# Mutating a minibinder against a Caudoviricetes DNA-binding domain protein

The target is a DNA-binding domain protein from unclassified Caudoviricetes.

Target sequence: MFFIIHGAIVYLIETKRDLEMNIGKSISVACAMRTKTRGELAECLGVNKQTVSNWSQGHTSPKPFQMELIAAFFGMKTSEFIALGEDE

Starting binder: SHKEREEIKENLLDGIDMIHRKIMKINIKIFEKGLEKGDMKLIMKAIILTTITIIIKEILEKKVEEAANQ

Predicted structure:
């Protein structure tokens, strides 16, 4: 009982934080900085363009390993990539 | 083909994530309302719904992975 309640509360808090990330803005800014397109990102990661579009629109979120691959494609650390989408 | 199979797997996982995120938005709203009002019934409802949501997602993702390995 306690472990289920604790796990659910942690998950709620972490999921709220994840939902508040703006990956679409991060991708848009990184694409501009590196002169890349979302199509080139999709091709590099081996995912279709709709998958990248869904990330950009906030419908889905990249998995942790995909987030690392996205940051690597743009030549930056994952934390730096995520920070690009934060408000000024 | 291998590319086609990977694309189908990716589409299914994206669909699962889409539904999961929508349900979690609802669960978070219930949880936050429960905290704001001090309503233990709402807090427990959000916890139970979240637990069910996690379990369903894990089952669906496991089935997609099993299908992709055939």
């Amino acid at each position: 009982m306690f472990f289920i309640i604790h796990g659910a509360i942690v998950y709620l808090i972490e999921t709220k934080r994840d939902l508040e990330m703006n990956i679409g803005k991060s991708i848009s800014v990184a694409c501009a900085m590196r002169t890349k397109t979302r199509g080139e990102l999709a091709e590099c990661l081996g995912v279709n363009k709709q998958t990248v579009s869904n990330w950009s629109q906030g419908h889905t979120s990249p998995k942790p390993f995909q987030m690392e691959l996205i940051a690597a494609f743009f030549g930056m650390k994952t934390s730096e990539f995520i920070a690009l989408g934060e408000d000024e | 083909s291998h590319k086609e199979r990977e694309e189908i797997k990716e589409n299914l996982l994206d669909g699962i994530d889409m539904i999961h995120r929508k349900i979690m938005k609802i669960n978070i709203k219930i949880f936050e309302k429960g905290l704001e009002k001090g309503d233990m019934k709402l807090i427990m409802k959000a916890i139970i719904l979240t637990t069910i949501t996690i379990i369903i997602k894990e089952i669906l993702e496991k089935k997609v992975e099993e299908a992709a390995n055939q």

All structures and binding outcomes described here come from prediction, and none has been measured.

## M18L

Binder M18, on helix 1, rests against target loop residues H59 and T60. With leucine here, the mutant ranks worse than the starting design. L18 reaches only H59, and binder D17 and R21 also lose contacts with the loop, suggesting that methionine's length helps seat this whole stretch.

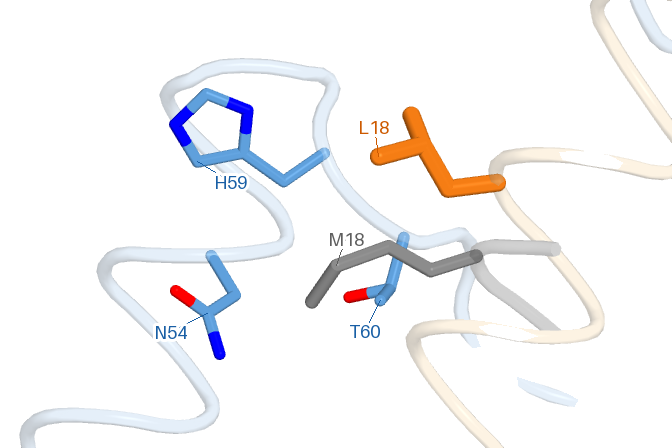
M18L near target N54, H59 and T60, with the old side chain gray, the new one orange and target residues blue. Throughout, dashed lines are the polar contacts of just the one model drawn; some don't hold up in repeat predictions, and the text doesn't count them.

## D17V/H20P

Binder D17 touches target T60 and hydrogen-bonds to the S61 backbone, while binder H20 packs against target Y11 and hydrogen-bonds to it. Predicted affinity falls sharply. V17 makes no lasting contact and P20 only grazes Y11. Proline probably disturbs helix 1, though its effect cannot be separated from valine's.

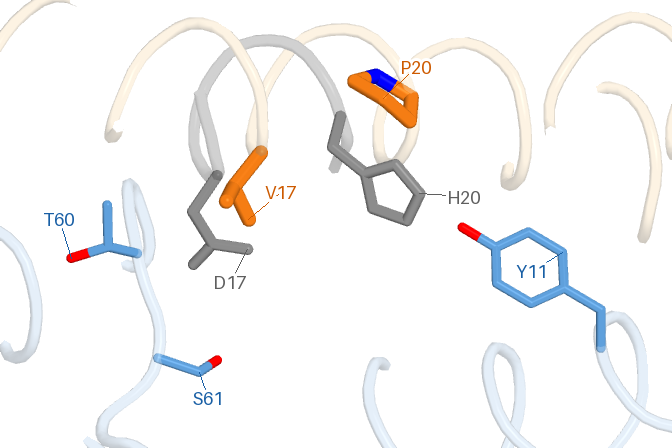
D17V/H20P with target Y11, T60 and S61.

## D17N/N27R

Binder D17 engages target T60 and S61, whereas binder N27 only brushes target L12. This mutant is a far poorer predicted binder. It cannot be placed reliably on the target, so contacts cannot show whether the lost acid or the added arginine matters more.

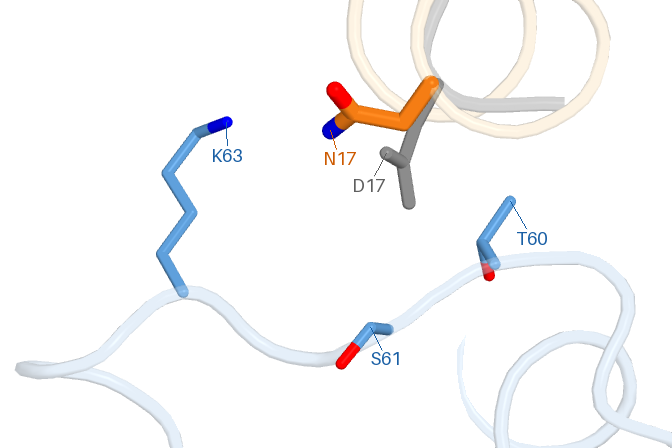
D17N overlaid on the earlier pose, with target T60, S61 and K63.

## R21G/M44L

Binder R21 lies against target L19 and T60 and hydrogen-bonds to the backbone of G58 and H59. Binder M44, on helix 2, touches target I5. The pair of mutations ranks worse. G21 scarcely reaches the target, and L44 loses I5. Losing arginine's long reach is a plausible cause, as is glycine's tendency to loosen helices.

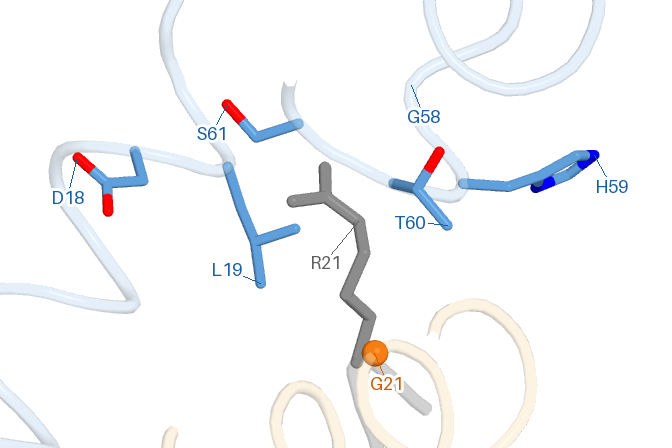
R21G with target D18, L19, G58, H59, T60 and S61.

## M24L/M44W

Binder M24 sits among target Y11, L12 and T15, and binder M44 meets target I5. The mutant is expected to be a weaker binder. W44 still touches I5, but L24 loses L12. Branched leucine may fit this spot less well than flexible methionine, although tryptophan could share the blame.

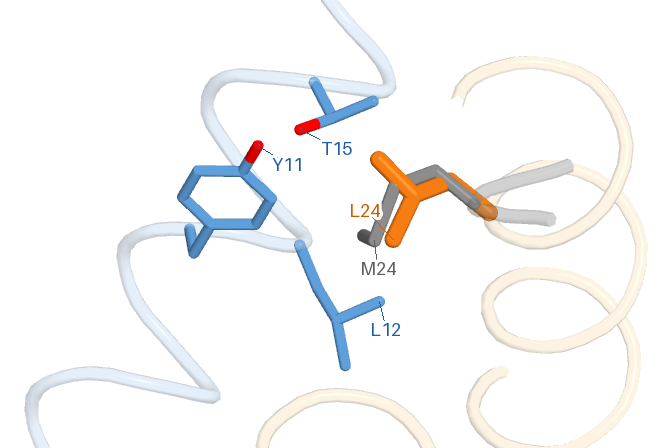
M24L with target Y11, L12 and T15.

## I28G/E32Q

Binder I28 leans on target T15 and K16, and binder E32 forms a salt bridge with that lysine. The mutant ranks far worse and has no dependable docked arrangement. It removes a hydrophobic side chain and a complementary charge together, which likely leaves little to hold K16.

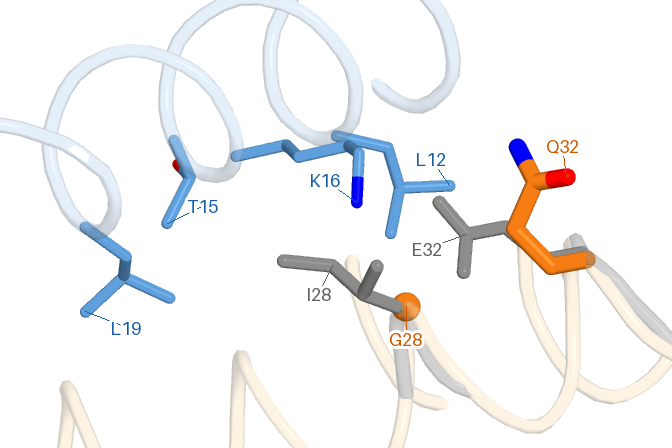
I28G/E32Q overlaid on the earlier pose, with target L12, T15, K16 and L19.

## E10L/M18S

Binder E10 lightly touches target N48, while binder M18 covers target H59 and T60. Predicted affinity falls. L10 remains marginal, and S18 only skims H59. As with M18L, a shorter side chain seems unable to span the loop.

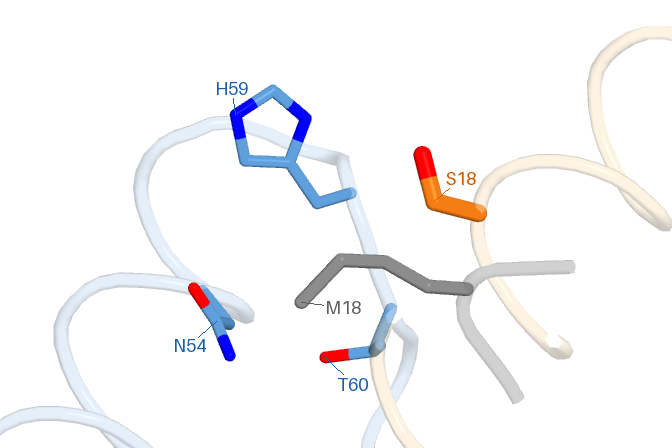
M18S with target N54, H59 and T60.

## I28M/E32P

These mutations replace binder I28, against target T15 and K16, and binder E32, the charge partner of K16. The result is a much poorer predicted binder, with no trustworthy placement. Proline cannot form the salt bridge and is likely to strain the helix, so this says little about methionine alone.

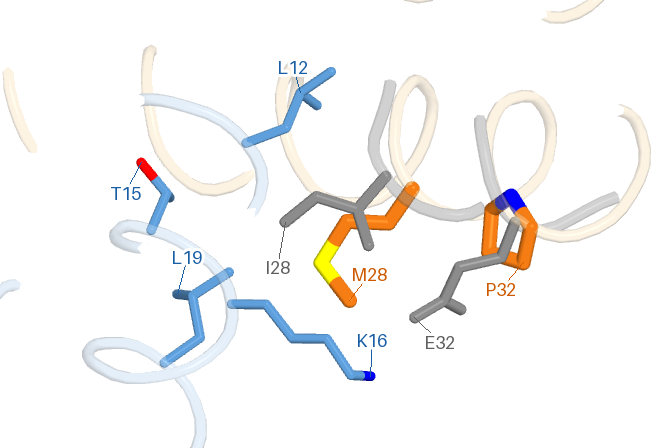
I28M/E32P overlaid on the earlier pose, with target L12, T15, K16 and L19.

## H20F/I54V

Binder H20 and I54 both contact target Y11, with the histidine supplying a hydrogen bond. The mutant ranks about the same, and the starting design remains the running best. F20 has no stable contact, but V54 keeps Y11 and binder T50 now joins it. Packing from helix 2 may offset the lost hydrogen bond.

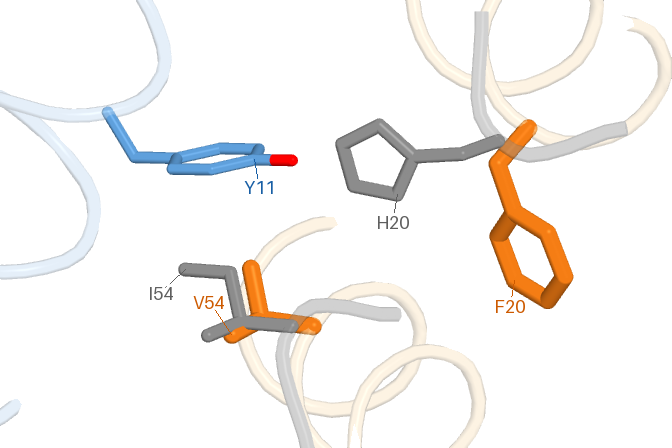
H20F/I54V with target Y11.

## E7S/I47H

Binder E7 just reaches target N48, while binder I47 nestles against target I5, A8 and I9. This combination ranks worse. S7 makes no regular contact, H47 keeps A8 but trades I5 and I9 for Y11, and binder T50 shifts from A8 to Y11. A polar ring probably suits this hydrophobic patch less well than isoleucine.

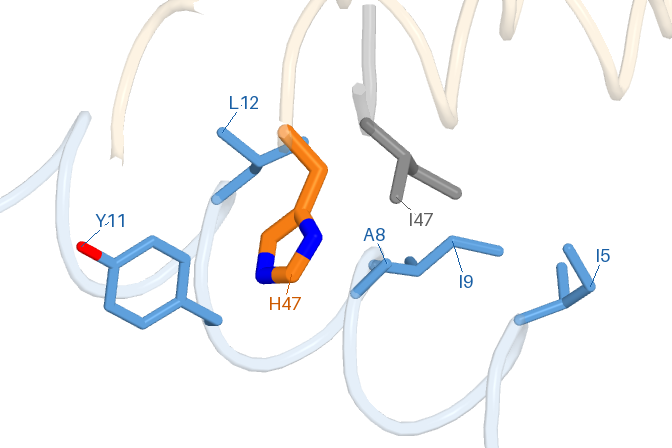
I47H with target I5, A8, I9, Y11 and L12.

## I28Y/K57H

Binder I28 contacts target T15 and K16, and binder K57 has no consistent partner. A weaker binder is expected from these mutations. H57 stays unengaged, while Y28 touches target L12, K16 and L19. Binder D17 and R21 lose contacts, including R21's with L19, so the large ring may displace its neighbours along the helix.

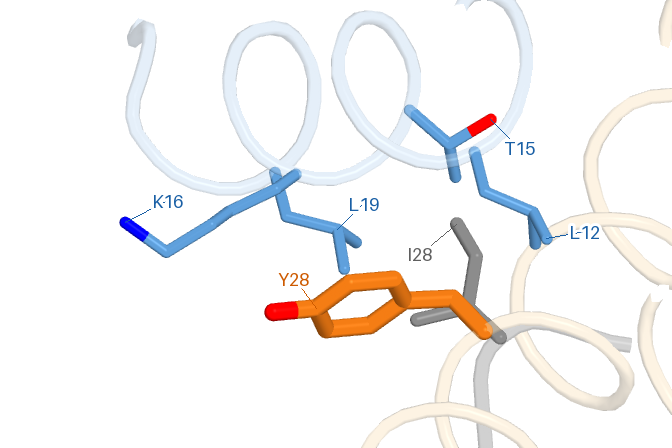
I28Y with target L12, T15, K16 and L19.

## E10Y/I28R

Binder E10 sits at the fringe near target N48, and binder I28 rests on target T15 and K16. Predicted affinity drops steeply, and the mutant's position on the target is uncertain. Repulsion between arginine and K16 is one possible reason, but the tyrosine is not tested separately.

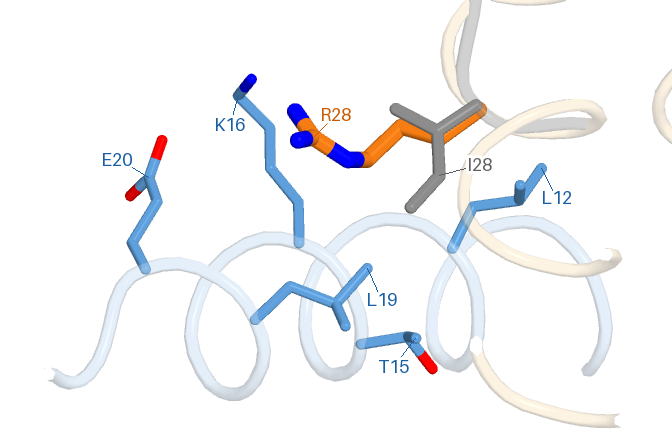
I28R overlaid on the earlier pose, with target L12, T15, K16, L19 and E20.

## M24W

Binder M24 fits between target Y11, L12 and T15. Tryptophan alone makes the design rank far worse. No reliable complex emerges, but the rigid indole is probably too large for the site. Together with M24L, this suggests that shape matters here as well as hydrophobicity.

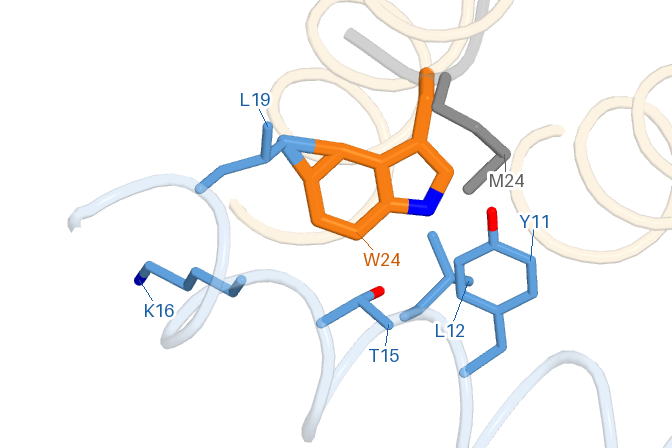
M24W with target Y11, L12, T15, K16 and L19.

## D17E/I28L

Binder D17 contacts target T60 and the S61 backbone, and binder I28 contacts target T15 and K16. The mutant ranks better and becomes the running best, carrying both mutations forward.

E17 keeps T60 without the backbone hydrogen bond, and L28 exchanges T15 for target L12 while retaining K16. Elsewhere, binder E10 engages target N48 and T51, and binder T50 gains target Y11, although binder R21 and E32 give up some contact. Leucine may reach the hydrophobic L12 without tyrosine's bulk, while glutamate preserves the negative charge with more reach. Neither can be credited alone.

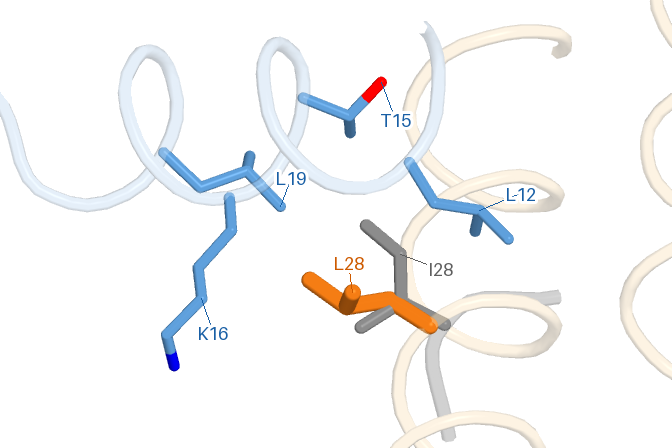
I28L with target L12, T15, K16 and L19.

## F31Y

Binder F31 lies against target I9 and L12. With tyrosine, predicted affinity is essentially unchanged, and the mutation is not kept. Y31 touches the same residues, suggesting that the ring does the work and the hydroxyl adds little.

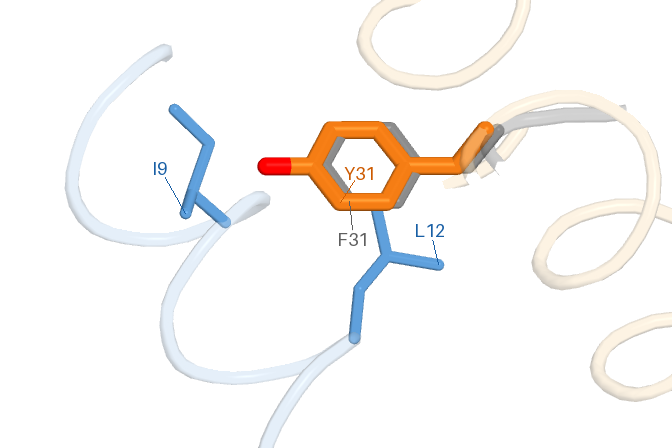
F31Y with target I9 and L12.

## D14N

In the running best, binder D14 hydrogen-bonds to target T51 and N54. Predicted affinity rises with asparagine, and the mutation is kept. N14 gives up the N54 bond but retains the one to T51 and now packs against that threonine too. A neutral amide probably costs less to bury beside uncharged polar residues than a carboxylate does.

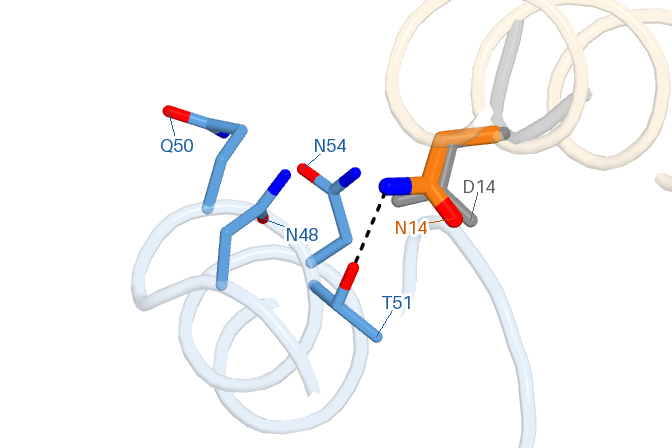
D14N with target N48, Q50, T51 and N54.

## D14N/D17E/I28L and what the target wants

The best design overall is D14N/D17E/I28L, which ranks far better than the start and has a confidently predicted interface.

Final binder: SHKEREEIKENLLNGIEMIHRKIMKINLKIFEKGLEKGDMKLIMKAIILTTITIIIKEILEKKVEEAANQ

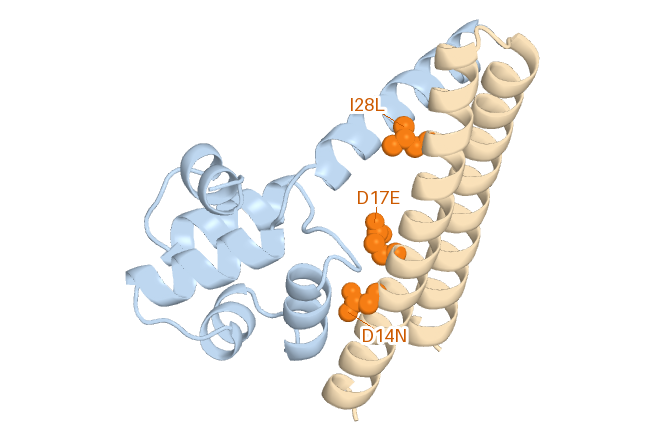
The whole final complex, with the target pale blue, the binder pale orange and the side chains changed by D14N/D17E/I28L as orange spheres.

Along the target's helical face from I4 to L19, the predictions favor well-fitted hydrophobic side chains: methionine at binder position 24, leucine at 28 (tested only alongside E17), an aromatic ring at 31 and isoleucine at 47. Binder H20, T50 and I54 surround target Y11, where some variation is tolerated, and binder E32 supplies an acid for target K16.

Across the target's more polar stretch from N48 to K63, they favor a neutral amide at binder position 14 and long side chains nearby. In the final model, binder E10 hydrogen-bonds to target N48 and T51, binder E17 pairs with target K63, and binder M18 rests on target N54 and H59. Binder R21 links the two regions through a salt bridge to target D18 and a hydrogen bond to the G58 backbone.

The predictions most directly disfavor leucine at binder position 18 and tryptophan at 24. Paired mutations also argue, less conclusively, against proline or glycine within helix 1, tyrosine or arginine at 28, histidine at 47, and removing the acids at 17 and 32.